A protein surface that mixes hydrocarbon, charge and exposed backbone poses an awkward problem: a partner must cover the nonpolar groups without stranding polar ones away from water. The target here, a DUF1508 domain-containing protein from Actinophytocola, presented such a site, with aliphatic side chains lying among arginines, a lysine, a glutamate and a short loop.

Target sequence: MTPRFRFRRLPDGTIGWMLLGGNNRLIGMAATGSPTPAKAVSGAERAREVVATADITFMVADDRLWYWRIHDAGVLIAVSASGFARRLDALRAAKRFIRAATTAHVQLGVVTVPDRVRERPGPSRTGTR

Starting minibinder, 81 residues: DEAEKVFEEFKKLKNEIEELLKQGKYKEAAEKNRETLQKMVPYLVDYMVAKLEPGGKPSKKGEELYKKMKELNKKVREAEQ

A model of the two together, with the target as the first chain:
């Protein structure tokens, strides 16, 4: 299955794109929502064109996990869907996102897509390695 | 040497894209540019990772490819209606 952009309505009423990988895994997301589905589609198409020449940065969130962020000309355009225990893991995930995004097709339609919960329905134990 | 082969292929494809733009074939130029980008992604990403990982050694050819691919993307996008 090839990577694809899908679109969901966000809580604020805007439309955000999501990049799904070959196993229907959520890899990355638009940093901000768009006011219309058409603009969200344009945003995904723009991301496809620019992410391989964009800038990658990292942050540590309140959950103490590393998240990658991708900027085009100083504008934040994409963020990781999940956090990572190590910065190098986040860097590797950003690599996967960029490779998938540049080959992804756009799947039209606005859906509600629940997070995949196969690994994180809730805390099961403290951070084992 | 492998970097030289990739960069020479990029220059060939860039010239083809620029010729399509001169002919006013903007959709064809955009399609060719997307194909070119897809071919270059592994090398672009390797450069970006090498810049960011500890002890990484980003190459001059990788940096040049990154800058020129970014410039080409901008040119193609600005030419589209």
């Amino acid at each position: 299955m090839t990577p694809r952009f899908r679109f969901r309505r966000l809580p604020d009423g805007t439309i955000g794109w999501m990049l799904l990988g070959g196993n229907n895994r959520l890899i990355g997301m638009a940093a901000t929502g768009s006011p219309t589905p058409a603009k969200a589609v344009s945003g995904a198409e723009r991301a496809r064109e620019v992410v391989a020449t964009a800038d990658i940065t990292f942050m540590v969130a309140d959950d103490r996990l590393w998240y990658w962020r991708i900027h085009d000309a100083g504008v934040l355009i994409a963020v990781s869907a999940s956090g990572f225990a190590r910065r190098l893991d986040a860097l590797r995930a950003a690599k996967r996102f960029i490779r998938a995004a540049t080959t992804a097709h756009v799947q039209l339609g606005v859906v509600t897509v629940p997070d995949r919960v196969r690994e994180r329905p809730g805390p099961s134990r403290t951070g084992t390695r | 040497d492998e970097a030289e082969k990739v960069f020479e292929e990029f220059k060939k494809l860039k010239n083809e894209i620029e010729e399509l733009l001169k002919q006013g074939k903007y959709k064809e130029a955009a399609e060719k540019n997307r194909e070119t980008l897809q071919k270059m992604v592994p090398y672009l990403v390797d450069y970006m990772v090498a810049k960011l990982e500890p002890g990484g050694k980003p190459s001059k050819k990788g940096e040049e490819l990154y800058k020129k691919m970014k410039e080409l993307n901008k040119k193609v996008r600005e030419a589209e209606q």

All structures were predicted and all binding outcomes inferred from them; nothing was measured.

In the starting model, the binder's second helix laid Val41, Val45, Met48, Val49 and Leu52 along a target surface that included Ile56, Leu91, Lys95, Ile98 and Thr102. Its third helix met the target loop around Thr53. Each mutant was made from the best design so far, the incumbent, and compared with it.

## Mutant 1: Q38W

Carrying Q38W, the modelled complex appeared far less stable than the incumbent. Gln38, on the binder's second helix, had hydrogen-bonded to the backbone of target Thr102. Tryptophan rested against target Thr103 instead, and binder Tyr66 lost its bond to the backbone of target Ala54. The added surface was probably poor compensation for these polar interactions.

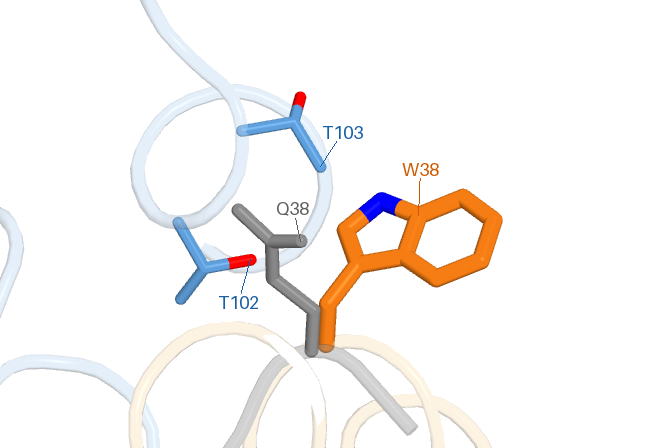
Q38W, with the old side chain in gray, the new one in orange, and target Thr102 and Thr103 in blue. These views use one predicted model apiece and draw its polar contacts as dashes; the text follows the consensus of the predictions, so the two can differ.

## Mutant 2: L37K

When L37K was introduced, the predicted complex was much weaker. Leu37 of the second helix had lain against target Glu49. Lysine hydrogen-bonded to that residue's backbone, while binder Arg34 gained a salt bridge to it and binder Val45 reached target Arg99. These gains may not have repaid the cost of replacing a nonpolar group with a partly desolvated charge.

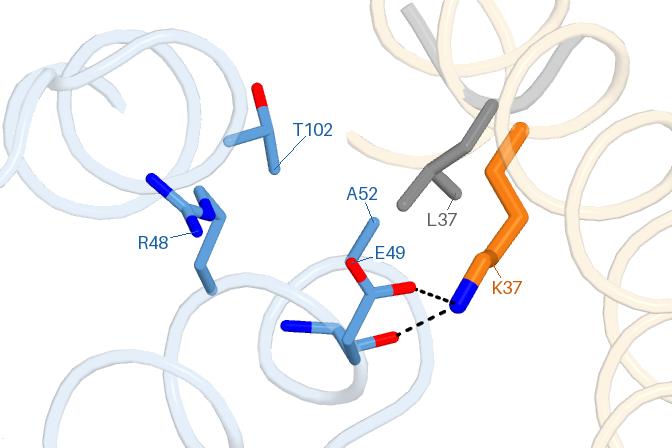
L37K beside target Arg48, Glu49, Ala52 and Thr102.

## Mutant 3: R34T

The computed affinity of the R34T mutant came out about even with the incumbent's. Arg34, on the second helix, had stood near the like charge of target Arg48, whereas threonine made no lasting target contact. Removing the apparent repulsion brought no clear benefit, perhaps because solvent already screened it, and arginine was retained.

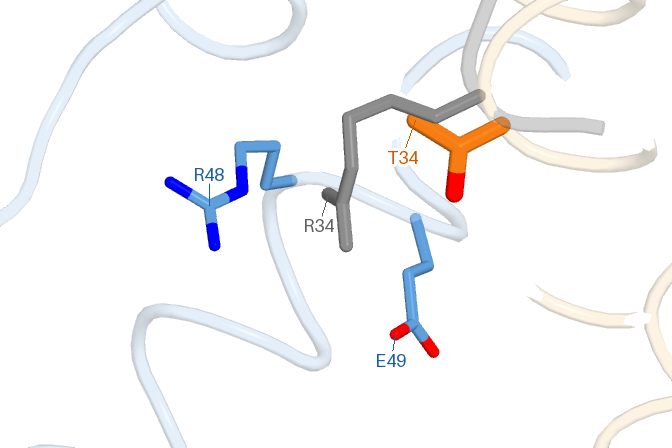
R34T with target Arg48 and Glu49.

## Mutant 4: V49W

With V49W, the complex appeared far less stable in prediction than the incumbent. Val49 of the second helix had fitted against target Leu91 and Lys95, but the tryptophan could not be placed reliably. The indole may have been too large for this space, although its uncertain position left that explanation tentative.

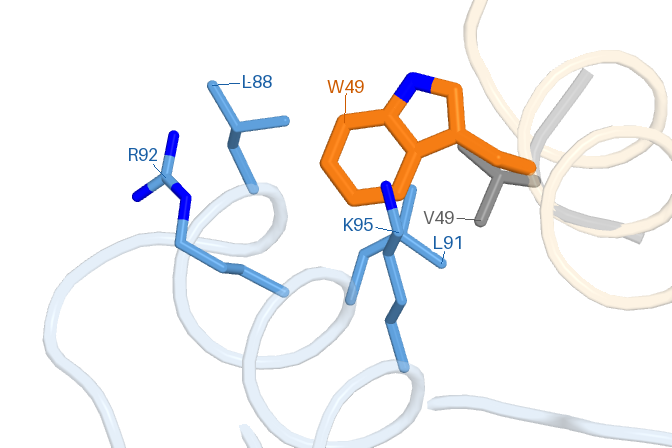
V49W among target Leu88, Leu91, Arg92 and Lys95.

## Mutant 5: M48K

Introducing M48K left predicted binding essentially no different. Met48, on the second helix, had touched target Ile56 and Ile98. Lysine kept the Ile56 contact and hydrogen-bonded to the backbone of target Val51, Ala52 and Ala54. Its flexible stem plausibly stood in for methionine, while backbone carbonyls replaced the water around its charged tip. The mutation was not carried forward.

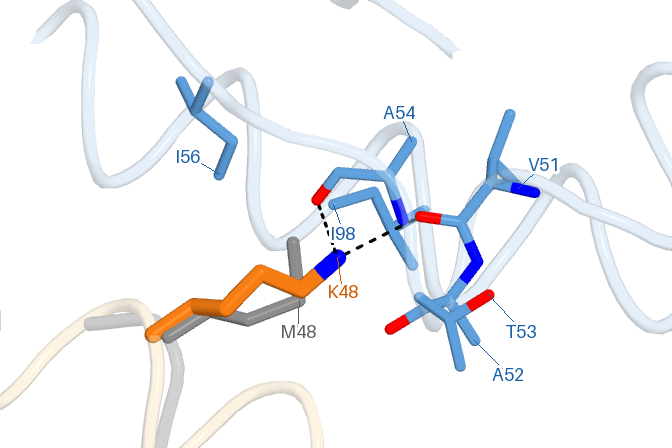
M48K with target Val51, Ala52, Ala54, Ile56 and Ile98.

## Mutant 6: L52E

The predicted affinity of the L52E mutant fell far behind the incumbent's. Leu52 of the second helix had spanned target Ile56 and Leu91, with a backbone hydrogen bond to target Arg87. Glutamate kept that bond and the Leu91 contact and added a salt bridge to Arg87, but lost Ile56. Although binder Leu44 also gained target Ala52, the result suggested that nonpolar coverage mattered more here than an ion pair.

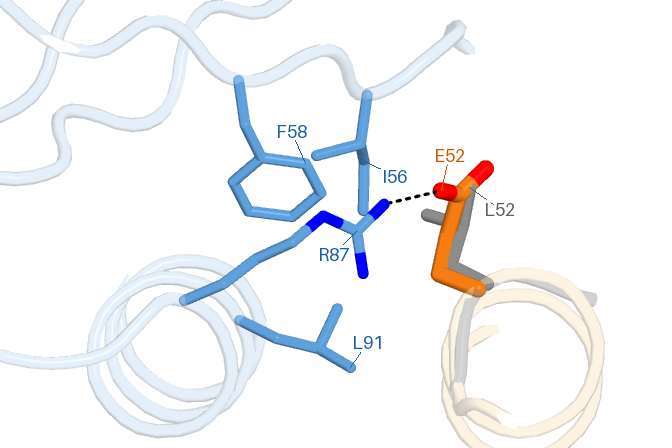
L52E with target Ile56, Phe58, Arg87 and Leu91.

## Mutant 7: R34E

Carrying R34E, the modelled complex appeared about as stable as the incumbent, which stayed in place. Reversing the binder's charge could in principle have turned repulsion from target Arg48 into attraction. The glutamate only grazed that arginine, however, and formed no salt bridge.

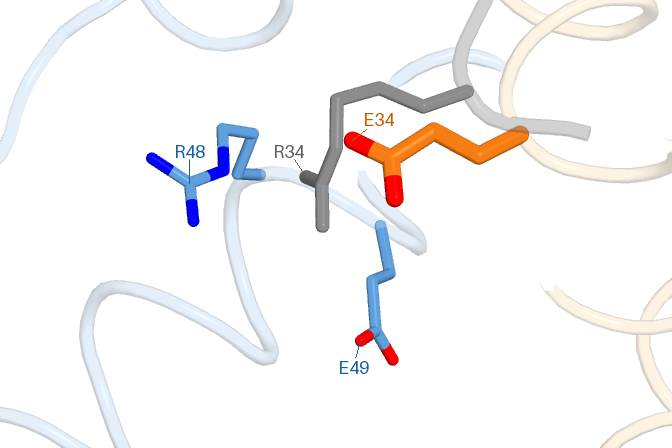
R34E near target Arg48 and Glu49.

## Mutant 8: N73W

When N73W was introduced, binding was computed to be much weaker. Asn73, on the binder's third helix, had made only glancing contact with target Glu49 and Thr53. Tryptophan pressed against target Glu49 and Val50. Closer contact did not mean a better fit, possibly because the ring crowded the helix or shielded polar groups from water.

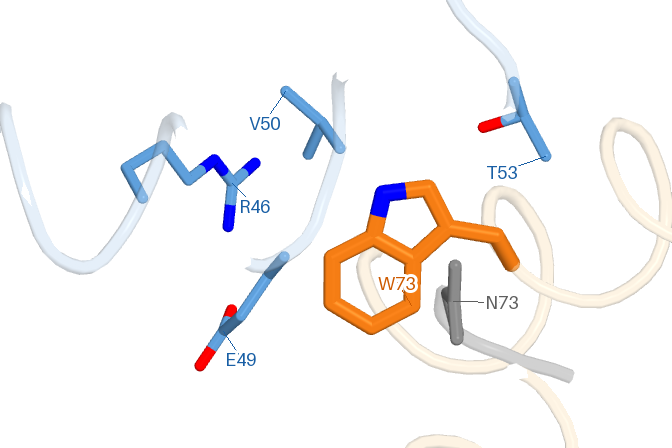
N73W with target Arg46, Glu49, Val50 and Thr53.

## Mutant 9: R34D

Set against the incumbent, the R34D mutant came out far behind in predicted affinity. Aspartate removed the like-charge pairing with target Arg48 and made no persistent contact, but so had the tolerated threonine. The contacts therefore did not explain the loss. Since glutamate was also tolerated, negative charge alone was an unlikely cause.

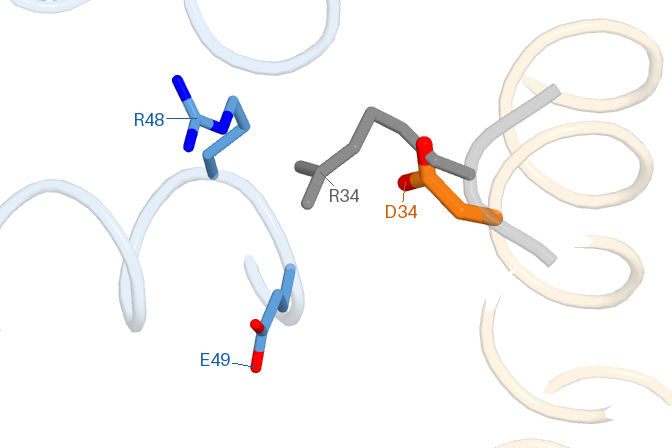
R34D alongside target Arg48 and Glu49.

## Mutant 10: Y66H

With Y66H, the modelled complex appeared more stable than the incumbent. Tyr66 of the third helix had rested on target Thr53 and hydrogen-bonded to the backbone of Thr53 and Ala54. Histidine preserved the packing and the Ala54 bond, while binder Met48 gained contact with target Ala54 and binder Leu52 with target Phe58. The smaller ring may have let neighbouring side chains settle closer. This mutant became the incumbent.

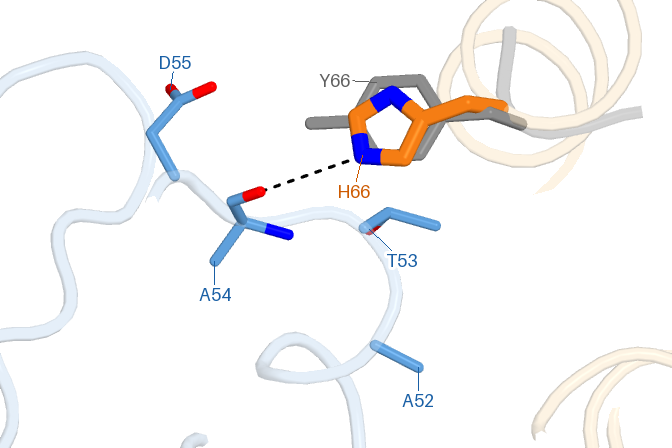
Y66H with target Ala52, Thr53, Ala54 and Asp55.

## Mutant 11: Q38A

Introducing Q38A made the predicted complex much weaker. Alanine gave up the hydrogen bond to target Thr102. Farther away, binder Asp46 lost its salt bridge to target Lys95 and binder Leu52 its bond to target Arg87, although new contacts appeared elsewhere. As both a larger and a smaller replacement had fared badly, glutamine's reach and hydrogen bonding seemed to help position the second helix.

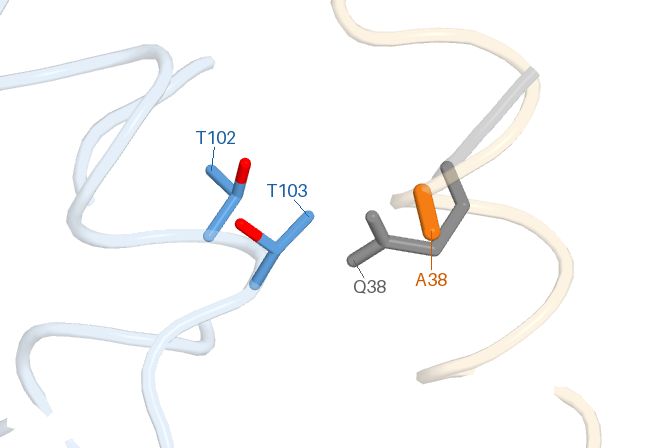
Q38A opposite target Thr102 and Thr103.

## Mutant 12: M48F

The computed affinity of the M48F mutant trailed the incumbent's by a wide margin. Phenylalanine still met target Ile56 and Ile98, exchanging Ala54 for Ala52 and Thr53. Despite some gains elsewhere, binder Val45 lost target Ile98, binder Val49 lost target Leu91, and the salt bridge to target Lys95 broke. A rigid ring apparently disturbed a fit that flexible methionine or lysine could accommodate.

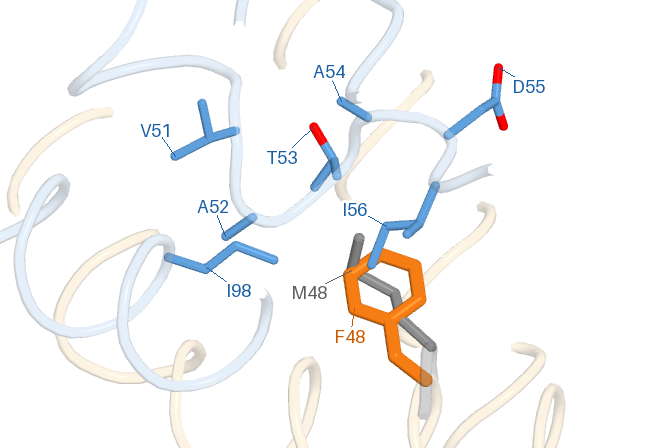
M48F with target Ala52, Thr53, Ala54, Ile56 and Ile98.

## Mutant 13: L37V

Carrying L37V, the predicted complex appeared far less stable than the incumbent. In this background binder Leu37 only brushed target Glu49 and Ala52, as did valine, so the direct contacts offered little explanation. Among several shifts elsewhere, binder Met48 lost target Ala54. Valine's shorter reach and lower helix propensity may have contributed.

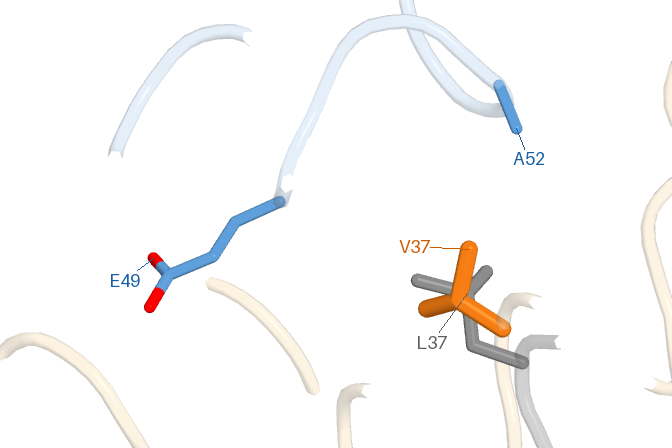
L37V near target Glu49 and Ala52.

## Mutant 14: V49Y

When V49Y was introduced, the modelled complex was weaker. Tyrosine kept target Leu91 but touched Arg92 in place of Lys95, and the contacts of binder Met48 with target Ala54 and binder Leu52 with target Phe58 disappeared. Together with the tryptophan result, this suggested that a compact side chain allowed the second helix to sit closer.

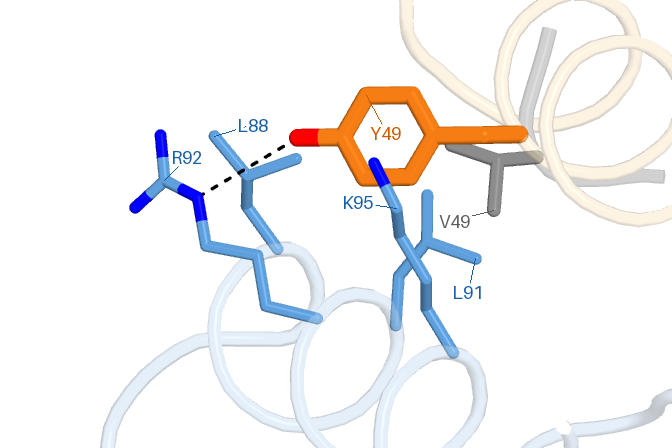
V49Y among target Leu88, Leu91, Arg92 and Lys95.

## Mutant 15: V45E

The predicted affinity of the V45E mutant came out far behind the incumbent's. Val45 of the second helix had contacted target Lys95 and Ile98. Glutamate kept Lys95 and formed a salt bridge and a backbone hydrogen bond with target Arg99, but left Ile98, while binder Val49 lost target Leu91. As at binder position 52, a carboxylate beside nonpolar surface probably cost more than its ion pair returned.

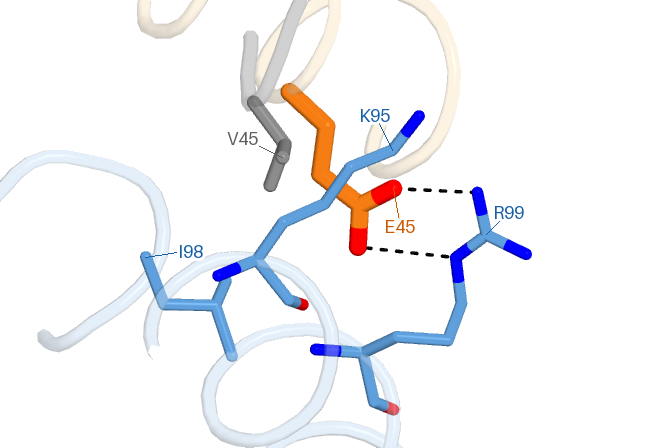
V45E with target Lys95, Ile98 and Arg99.

## Mutant 16: L44M

With L44M, the computed complex appeared much less stable than the incumbent. Leu44, on the second helix, had skimmed target Ala52 and Thr53, and methionine lay more firmly against Thr53. Binder Asn73 gained a hydrogen bond there, but binder Met48 lost target Ala54 and Ile98, and binder His66 lost its bond to Ala54. The longer chain may have displaced its neighbours around the loop.

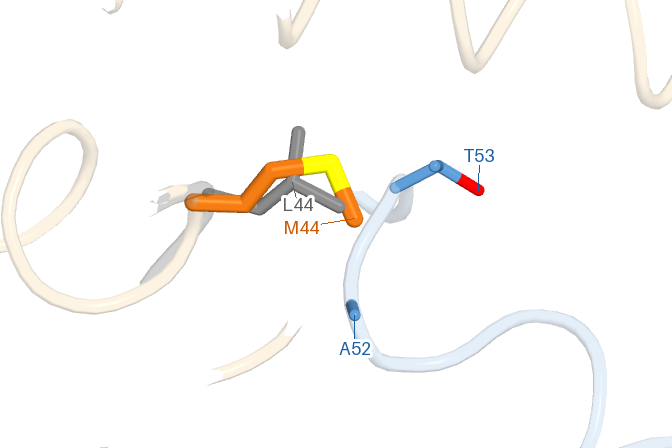
L44M beside target Ala52 and Thr53.

## Mutant 17: Y26T

When Y26T was introduced, the predicted complex was tighter. Neither tyrosine nor threonine at this second-helix position kept any regular contact with the target, so the interface did not explain the gain. An effect on the binder's own fold was possible. The mutation joined Y66H in the incumbent.

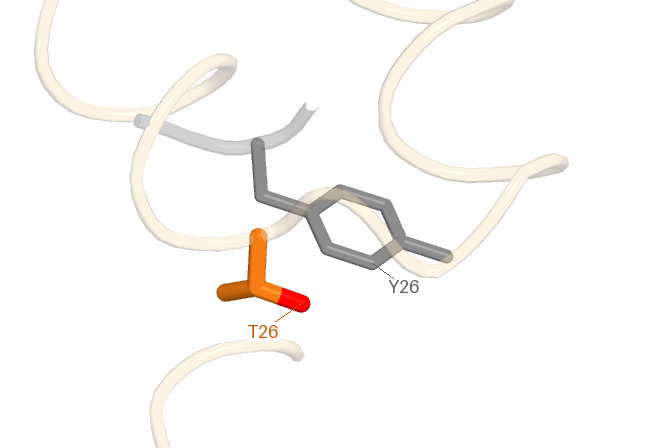
Y26T, with no target residue close enough to be drawn.

## Mutant 18: P42G

Set against the incumbent, the P42G mutant came out ahead in computed affinity. Proline and glycine alike lay at the edge of contact with target Arg99. Binder Gln38 added packing against target Thr102, while binder His66 lost its bond to target Ala54. Removing proline may have relaxed the second helix, although glycine is itself a poor helix former. The mutation was carried forward.

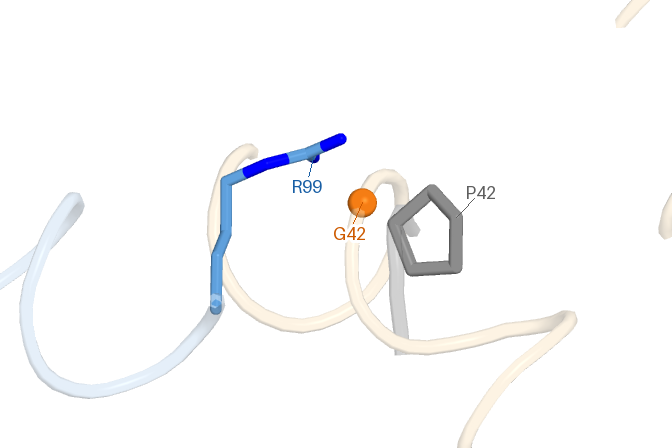
P42G near target Arg99.

## Mutant 19: V45A

Carrying V45A, the modelled complex appeared about as stable as the incumbent. Binder Val45 had by now been touching target Lys95, Ile98 and Arg99; alanine reached only Lys95, and binder Met48 lost target Ala52. This tolerance implied that glutamate's earlier penalty arose more from its charge or size than from lost valine contacts. Valine was retained.

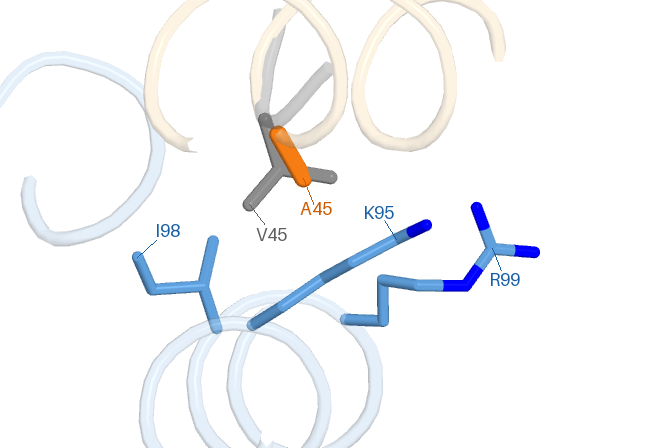
V45A with target Lys95, Ile98 and Arg99.

## The resulting design

The best design was Y26T+P42G+Y66H, predicted to bind far better than the starting sequence, with a confidently modelled interface.

Final sequence: DEAEKVFEEFKKLKNEIEELLKQGKTKEAAEKNRETLQKMVGYLVDYMVAKLEPGGKPSKKGEELHKKMKELNKKVREAEQ

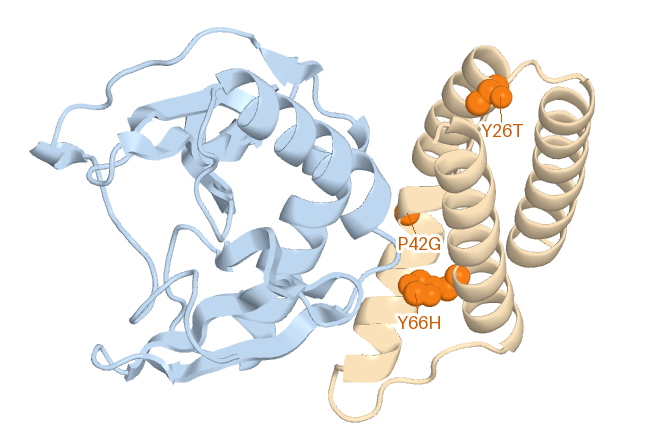
The whole final complex, with the target pale blue, the binder pale orange and the side chains that differ from the start as orange spheres.

## What the site asked of a binder

The predictions favored a second helix with an aliphatic face: Val41, Val45, Met48, Val49 and Leu52 covering target Ile56, Leu91, Ile98 and their neighbours. Binder position 45 accepted valine or alanine, position 49 preferred valine to aromatics, and position 52 preferred leucine to glutamate. Position 48 suited a long, flexible chain, even a charged one able to bond to backbone. Leucine remained the best residue tried at binder positions 37 and 44.

Polar contacts bordered this face in the favored model. Binder Gln38 bonded to the backbone of target Thr102, binder Asn73 to that of target Glu49, and binder Asp46, never itself varied, paired with target Lys95. On the third helix, histidine was preferred to tyrosine at position 66, where it joined Met69 and Lys70 against target Thr53. Binder Thr26 and Gly42 were favored despite little or no target contact.

The predictions argued against large aromatics at binder positions 38, 48, 49 and 73, alanine at 38, lysine at 37, and aspartate at the otherwise tolerant position 34. They also disfavored glutamate at binder positions 45 and 52, even though a target arginine offered a salt bridge in each case.